# Fitting a minibinder to a DUF1476 domain-containing protein

The surface this binder covers is a mostly helical face of a DUF1476 domain-containing protein from Alphaproteobacteria, where aromatic and aliphatic side chains lie among charged ones. The 75-residue minibinder rests two helices against it.

Target sequence: MSVVATMNSKRATDEVRHANDELEHFYLEAKRNKKIANWAAKKLGLDKKEYFLELISADLTSAGPKPVIDRILNDFAKAGLEISEEKVWEKLREFESEILGEMLQAQAKQTKAEMKAKEKKDKKKKKK

Starting binder sequence: DEDDDEDEEEEFLKRFLKVVRKALEKFLEDFEELLEELKSSSPEEREELIKDFEYKALRLIVMLAATYKLLKEDD

Predicted structure:
Amino acid sequence: MSVVATMNSKRATDEVRHANDELEHFYLEAKRNKKIANWAAKKLGLDKKEYFLELISADLTSAGPKPVIDRILNDFAKAGLEISEEKVWEKLREFESEILGEMLQAQAKQTKAEMKAKEKKDKKKKKK
Amino acid sequence: DEDDDEDEEEEFLKRFLKVVRKALEKFLEDFEELLEELKSSSPEEREELIKDFEYKALRLIVMLAATYKLLKEDD
């Protein structure tokens, strides 16, 4: 295999990995939005699905958690809740850690299942 | 009882689609702004503007799809 062919294959693989990383980041953002919305809705005494949908409207126009945090703080103030911005950021980071842990566990289970399937196929081939 | 559940799912879908419509309207405004900026941009500025817009487009599509799935998973 030529050096040019090898370099082109490596570049294509790197581009797929980069695209997948961005997709996973955006999915993490959506999961984080759901968790923080559910937490805030519970504090406000609101329906979780309803509040999640309202927060999505606030978030879709800009990247990052700031629009969501600002909406939650405004709603807390209107409700007379004394919950600080620092507390809301702390919960957001806590949920983000939780989601990352869940994603890592799911990846480990998938990898383990794939390795078991490969071992089963390899044993079948050798015993023939 | 199943009729009530179907009405609730339709109501949430209609409300989600309203959110989608508003997001798409904002995205089209961003696209129109990009087109105006491109008219007066250098080749270097154009590359950066297009890259930024591509990020916004990808983010919007993925966020909408992910959010729809998360709304359907309700616990």
């Amino acid at each position: 295999m030529s050096v040019v062919a090898t370099m082109n294959s490596k570049r294509a693989t790197d581009e797929v990995r980069h695209a997948n990383d961005e997709l996973e980041h955006f999915y993490l953002e959506a999961k984080r939005n759901k968790k923080i919305a559910n937490w805030a809705a519970k504090k406000l005494g609101l329906d979780k699905k309803e509040y999640f949908l309202e927060l999505i409207s606030a978030d879709l126009t800009s990247a990052g958690p700031k629009p969501v945090i600002d909406r939650i703080l405004n709603d807390f103030a209107k409700a007379g809740l004394e919950i600080s911005e620092e507390k809301v950021w702390e919960k957001l980071r806590e949920f983000e850690s939780e989601i990352l842990g869940e994603m890592l566990q799911a990846q480990a289970k998938q990898t383990k299942a794939e390795m078991k399937a490969k071992e089963k196929k390899d044993k079948k081939k050798k015993k023939k | 009882d199943e009729d009530d559940d179907e009405d609730e799912e339709e109501e949430f879908l209609k409300r989600f689609l309203k959110v989608v419509r508003k997001a798409l309207e904002k995205f089209l405004e961003d696209f129109e702004e990009l087109l105006e900026e491109l008219k007066s941009s250098s080749p270097e500025e154009r590359e950066e503007l297009i890259k930024d817009f591509e990020y916004k487009a990808l983010r919007l599509i993925v966020m909408l799809a992910a959010t729809y799935k998360l709304l359907k998973e309700d616990d």

All structures and binding outcomes here are computed predictions, and none comes from an assay. Each mutant makes two changes to the best design so far, initially the starting binder.

## 1. Y55F and L71E

Problem: Binder Tyr55 lies against target Phe26, and binder Leu71 against target Phe52. What do Y55F and L71E do?

Solution: They are predicted to weaken binding and are dropped. Both contacts persist, but glutamate puts a charge against an aromatic ring, probably a poorer match than leucine. The lost tyrosine hydroxyl may also matter.

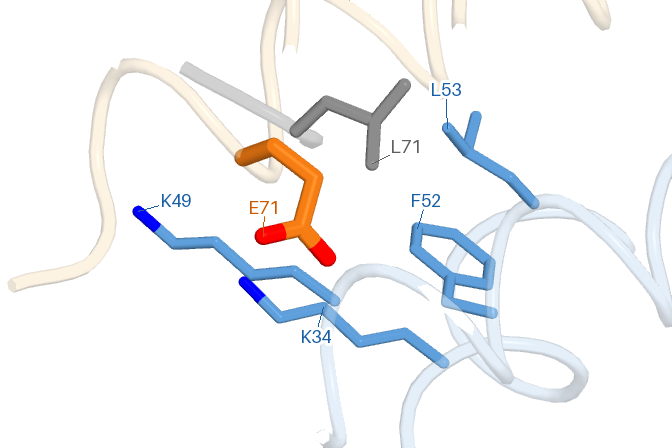
L71E, with the old side chain gray, the new one orange, and target Lys34, Lys49, Phe52 and Leu53 blue. Here and below, any dashes link polar atoms that lie close in one sampled model; the discussion ignores those that don't recur across predictions.

## 2. F16Y and A66W

Problem: Binder Phe16 meets target Leu53, and binder Ala66 meets target Tyr27. How do F16Y and A66W fare?

Solution: This pair is expected to hurt, so the starting binder stays. Both larger residues keep their partners, and the contacts leave the decline unexplained.

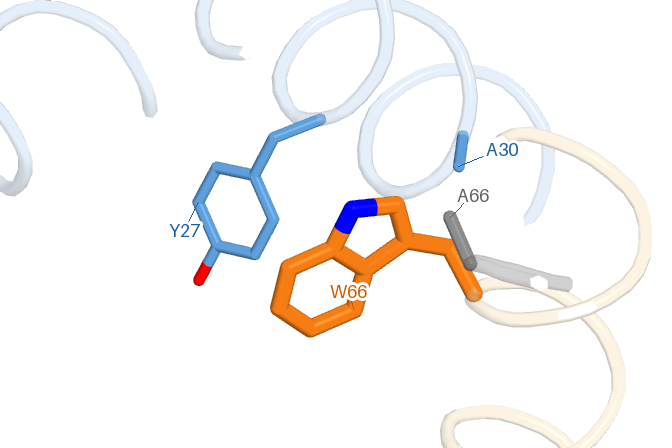
A66W beside target Tyr27 and Ala30.

## 3. L64Y and T67V

Problem: Binder Leu64 touches target Leu60, while binder Thr67 touches target Phe52 and Ile56. What follows from L64Y and T67V?

Solution: Weaker binding is predicted, and neither change is kept. The old contacts survive, and tyrosine adds packing and a backbone hydrogen bond with target Ile56. Its ring may be too bulky, or threonine's hydroxyl may be missed.

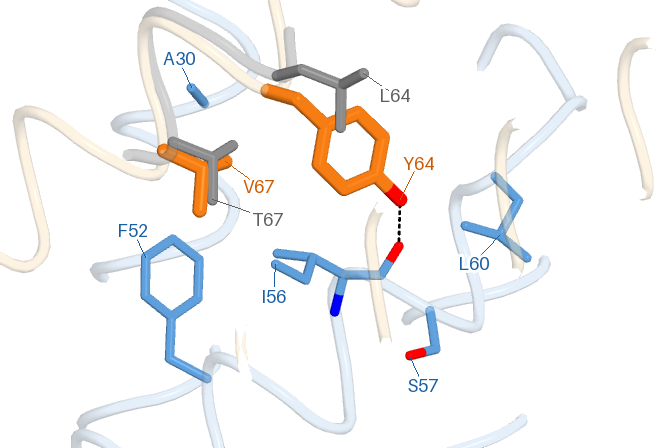
L64Y and T67V near target Phe52, Ile56 and Leu60.

## 4. R59K and D74P

Problem: Binder Arg59 touches target Phe26 and Ala63, forms a salt bridge with target Glu29 and hydrogen-bonds to the backbone of target Ser62. Binder Asp74, in a loop, has no steady partner. What about R59K with D74P?

Solution: Predicted binding stays about the same, and the mutant is set aside. Lysine retains most of arginine's partners and adds target Asp59 and Leu60, while proline only grazes target Lys34. New contacts need not bring a net gain.

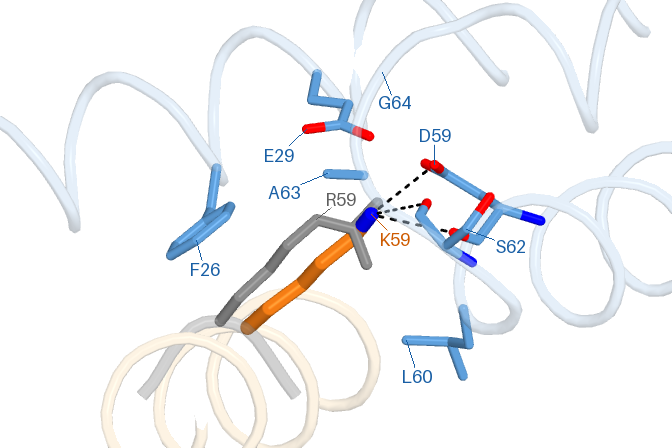
R59K among target Phe26, Glu29, Asp59 and Ser62.

## 5. F12N and R59D

Problem: Binder Phe12 rests on target Lys49, and binder Arg59 pairs with target Glu29. What happens with F12N and R59D?

Solution: The changes are expected to hurt and are discarded. Asparagine still reaches target Lys49, but aspartate loses arginine's contacts and sits near target Glu29. Repulsion between these acids is a likely contributor.

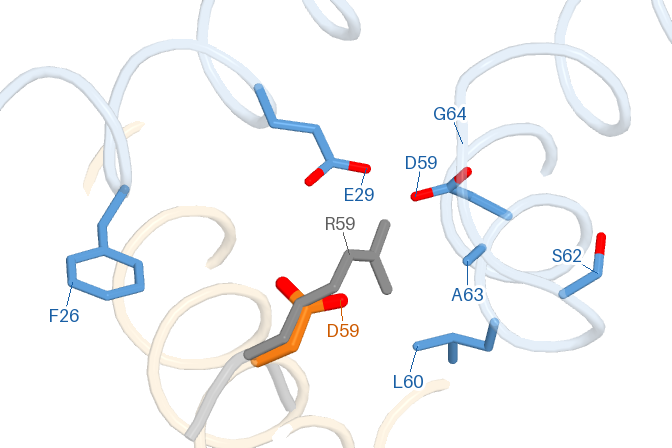
R59D near target Phe26, Glu29 and Asp59.

## 6. F12L and R59K

Problem: With binder Phe12 still on target Lys49 and binder Arg59 beside target Phe26 and Glu29, what do F12L and R59K do?

Solution: They are predicted to strengthen binding, and this mutant becomes the best design so far. Leucine keeps the contact with target Lys49. Lysine bridges target Glu29 and Asp59 and hydrogen-bonds to the target backbone at Asp59 and Ser62. That plausibly suits this acidic patch, but R59K brings no gain in mutant 4, so leucine or the combination may matter.

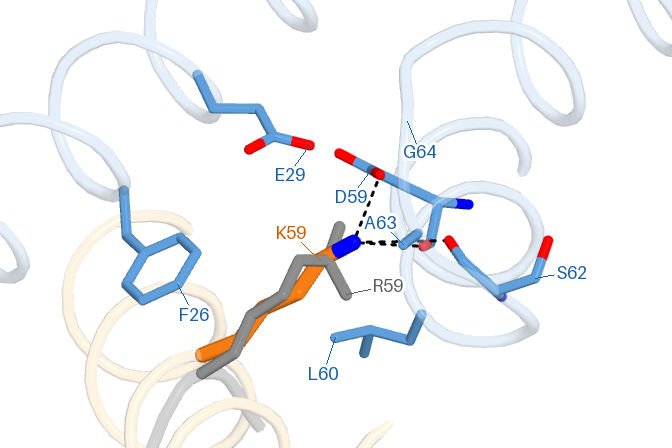
R59K with target Glu29, Asp59, Leu60 and Ser62.

## 7. A57G and L70M

Problem: Binder Ala57 has no lasting target contact, whereas binder Leu70 nestles among target Ala30, Lys31, Lys34 and Phe52. How do A57G and L70M fare?

Solution: Little difference in binding is expected, and neither is adopted. Glycine stays out of contact. Methionine keeps leucine's partners and adds target Tyr27, suggesting that another long nonpolar side chain fits here.

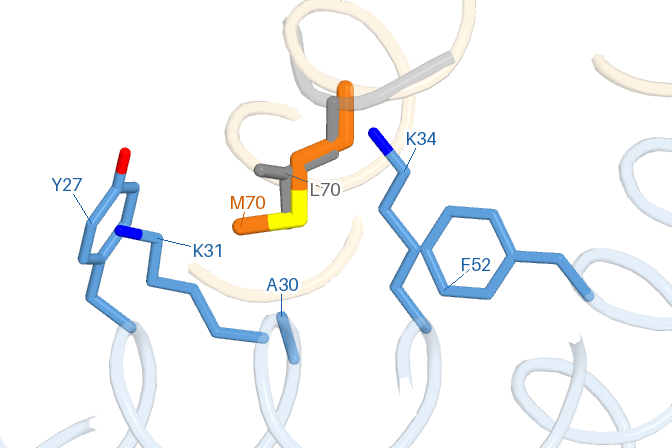
L70M among target Tyr27, Ala30, Lys31, Lys34 and Phe52.

## 8. L12Q and A66S

Problem: Binder Leu12 contacts target Lys49, and binder Ala66 contacts target Tyr27. What comes of L12Q and A66S?

Solution: Binding is predicted to hold roughly level, so the best design so far stands. Glutamine only brushes target Lys49 and Leu53, while serine stays against target Tyr27. Both positions seem to tolerate some polarity.

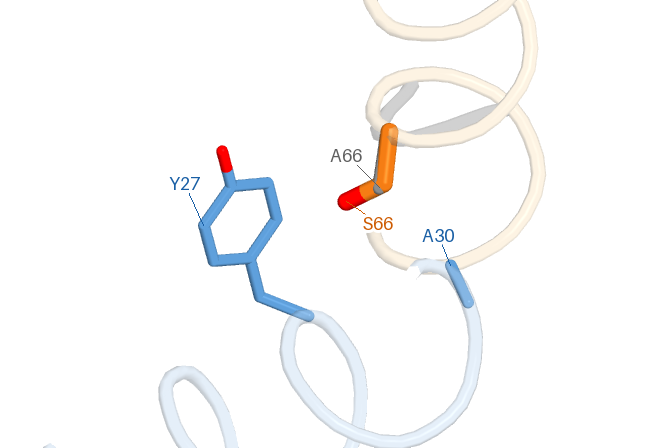
A66S next to target Tyr27 and Ala30.

## 9. E11R and M63T

Problem: Binder Glu11 lacks a steady partner, while binder Met63 spans target Phe26, Glu29, Ala30, Asp59 and Leu60. What do E11R and M63T do?

Solution: Together they are expected to help, and both are carried forward. Arginine forms a salt bridge with target Glu50, and threonine settles against target Ile56 and Leu60, although binder Lys59 loses its bridge to target Glu29. The new charge pair, the shorter side chain's fit, or both could account for the gain.

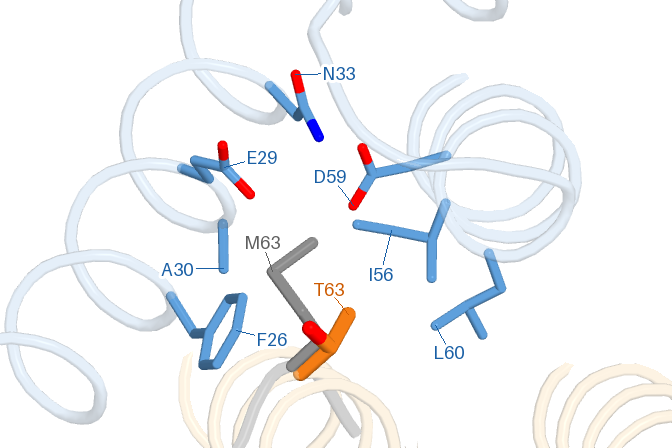
M63T amid target Phe26, Glu29, Ile56 and Leu60.

## 10. R11K and L70Q

Problem: Binder Arg11 pairs with target Glu50, and binder Leu70 sits among target Ala30, Lys31, Lys34 and Phe52. What about R11K with L70Q?

Solution: This mutant is predicted to weaken binding greatly and is dropped. Lysine fails to hold the salt bridge despite its positive charge. Glutamine keeps leucine's neighbors, but tucking a polar amide among them is probably costly.

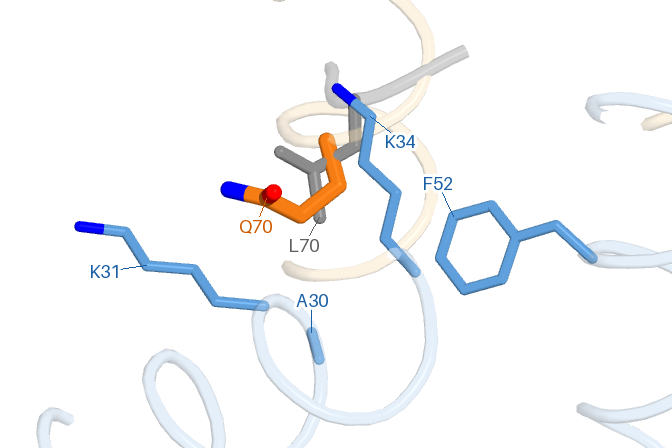
L70Q with target Ala30, Lys31, Lys34 and Phe52.

## 11. D1S and L70M

Problem: Binder Asp1 makes no steady target contact, and binder Leu70 supplements its packing with a backbone hydrogen bond to target Lys34. What follows from D1S and L70M?

Solution: The prediction is essentially unchanged, and neither is kept. Serine finds no partner. Methionine loses that hydrogen bond but again reaches target Tyr27, so nonpolar packing may be what counts here.

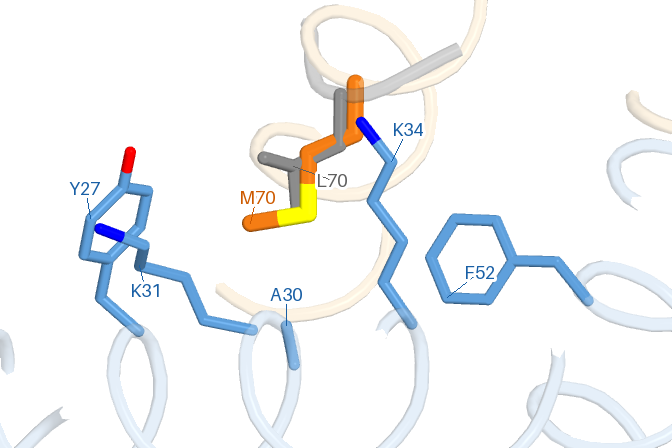
L70M beside target Tyr27, Lys34 and Phe52.

## 12. K69I and L70N

Problem: Binder Lys69 skims target Tyr27, while binder Leu70 touches target Ala30, Lys31, Lys34 and Phe52. How do K69I and L70N fare?

Solution: They are expected to hurt badly and are rejected. Isoleucine remains at the margin, and asparagine loses target Ala30 and Lys31. A shorter, polar side chain probably fills this niche poorly.

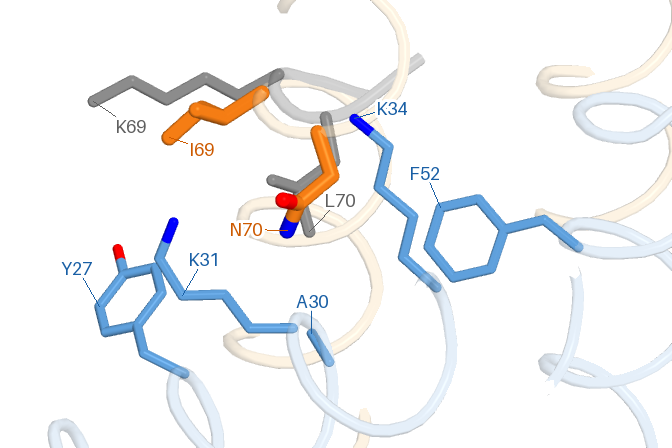
K69I and L70N near target Tyr27, Ala30, Lys31 and Phe52.

## 13. R11I and V19D

Problem: On the binder's first helix, Arg11 bridges to target Glu50 and Val19 leans on target Ser57. What happens with R11I and V19D?

Solution: Much weaker binding is predicted, so both are discarded. The salt bridge disappears, and aspartate leaves target Ser57 for a glancing contact with target Leu53. Removing a positive charge and adding a negative one likely suits this acid-bearing target helix poorly.

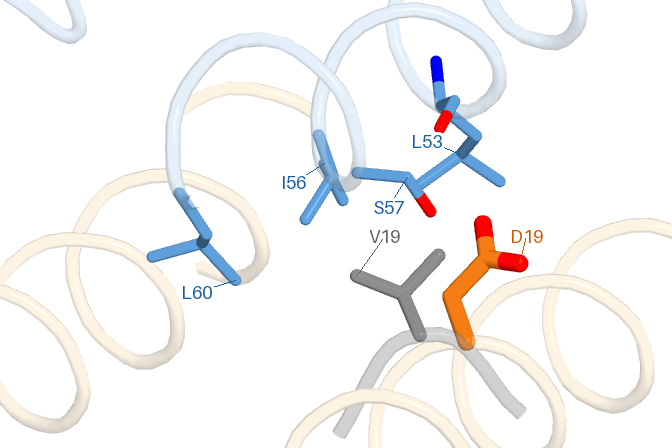
V19D near target Leu53, Ile56, Ser57 and Leu60.

## 14. E8T and T67I

Problem: Binder Glu8 lies near the like-charged target Asp47, and binder Thr67 meets target Phe52 and Ile56. What do E8T and T67I do?

Solution: The pair is predicted to weaken binding sharply and is not retained. The like-charge pairing vanishes and isoleucine keeps both partners, so these contacts offer little explanation. Added bulk may shift the second helix, since binder Leu58 loses target Phe26 and binder Lys59 loses a hydrogen bond.

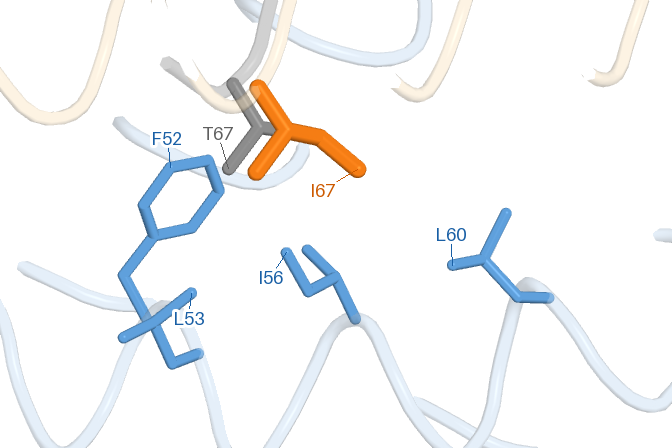
T67I against target Phe52, Leu53, Ile56 and Leu60.

## 15. T63S and L64K

Problem: Binder Thr63 touches target Ile56 and Leu60, and binder Leu64 shares the latter. What comes of T63S and L64K?

Solution: These changes are expected to hurt severely and are dropped. Serine makes no steady contact, and lysine trades packing for a hydrogen bond to the backbone of target Asp59. Uncovering the hydrophobic patch is the likely cost.

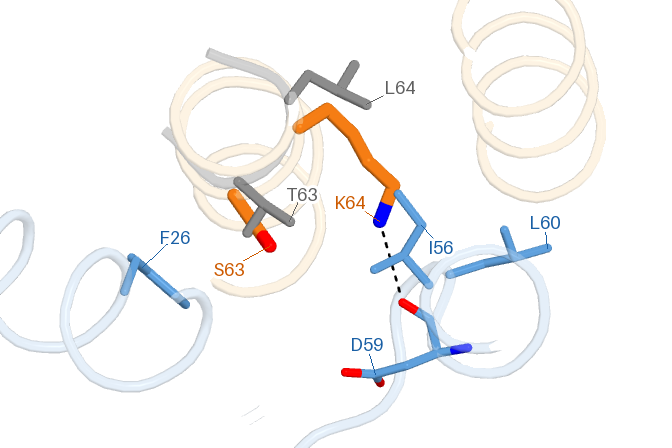
T63S and L64K near target Ile56, Asp59 and Leu60.

## 16. L70V and D75V

Problem: Binder Leu70 occupies the niche by target Ala30 and Phe52, while the binder's terminal Asp75 has no regular partner. What about L70V with D75V?

Solution: A large loss in binding is predicted, and the best design so far stands. Binder Val70 keeps leucine's neighbors but loses the backbone hydrogen bond to target Lys34, and binder Val75 stays free. Mutant 11 tolerates losing that bond, so valine's short, branched shape, less suited to helices, is a likelier cause.

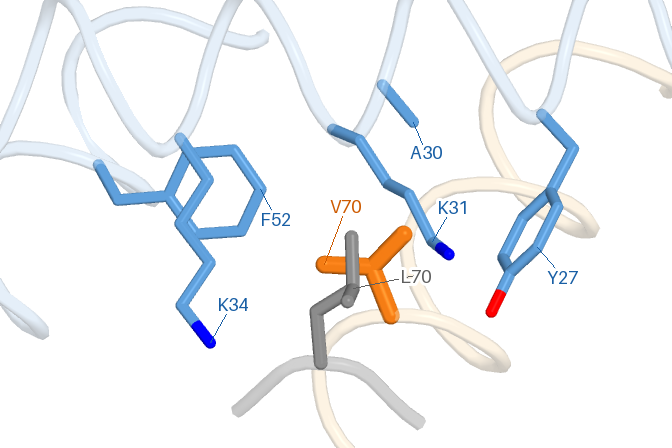
L70V among target Tyr27, Ala30, Lys34 and Phe52.

## 17. F16P and Y55R

Problem: Binder Phe16 rests on target Leu53, and binder Tyr55 on target Phe26. How do F16P and Y55R fare?

Solution: They are expected to hurt greatly, and neither is kept. Both contacts remain and arginine adds target Glu22, but binder Leu12 loses target Lys49 and binder Arg15 loses its bridge to target Glu54. Proline may distort the first helix, though arginine could share the blame.

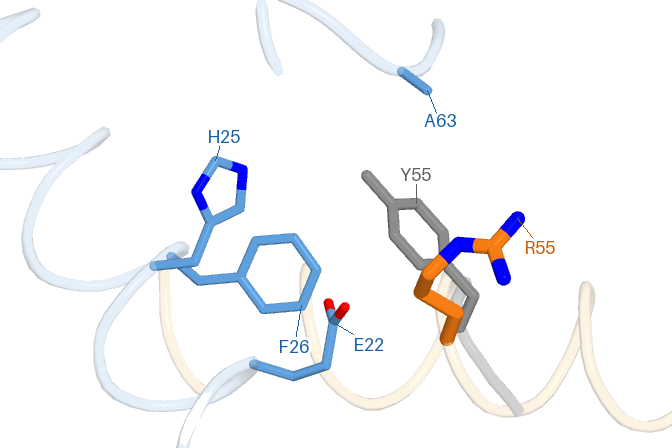
Y55R beside target Glu22, His25, Phe26 and Ala63.

## What this target wants

The best design overall is mutant 9, which carries E11R, F12L, R59K and M63T. It is predicted to bind more strongly than the starting binder, and its interface is modelled with confidence.

Final sequence: DEDDDEDEEERLLKRFLKVVRKALEKFLEDFEELLEELKSSSPEEREELIKDFEYKALKLIVTLAATYKLLKEDD

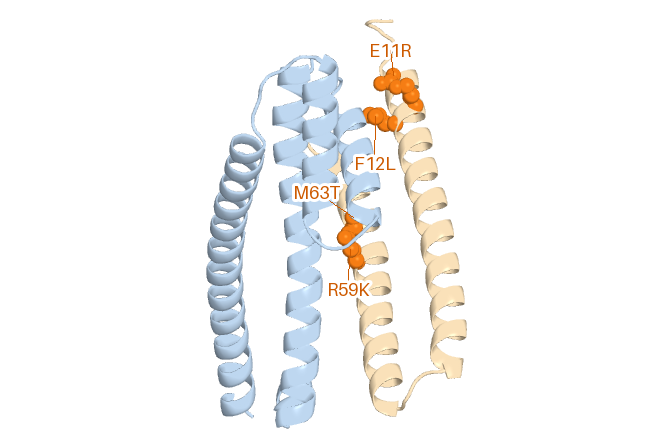
The final complex, with the target pale blue, the binder pale orange and the side chains changed from the start as orange spheres.

Because the changes come in pairs, lessons about single positions are inferences. On the binder's second helix, the predictions favor leucine or methionine at position 70, against target Ala30, Lys31, Lys34 and Phe52. They also favor compact threonines at binder positions 63 and 67 and leucine at 64, covering target Phe52, Ile56 and Leu60. Binder Tyr55, Leu58 and Val62 surround target Phe26, and a small residue at binder position 66 suffices for target Tyr27.

The target's acids appear to call for positive partners: binder Lys59 for target Asp59, and binder Arg11 and Arg15 for the patch at target Glu50 and Glu54. Binder Leu12, Phe16 and Val19 supply the first helix's packing.

The predictions argue against binder designs with acids at positions 19, 59 or 71, polar or short side chains at 70, extra bulk at 64, 66 or 67, lost packing at 63 and 64, or proline within the first helix.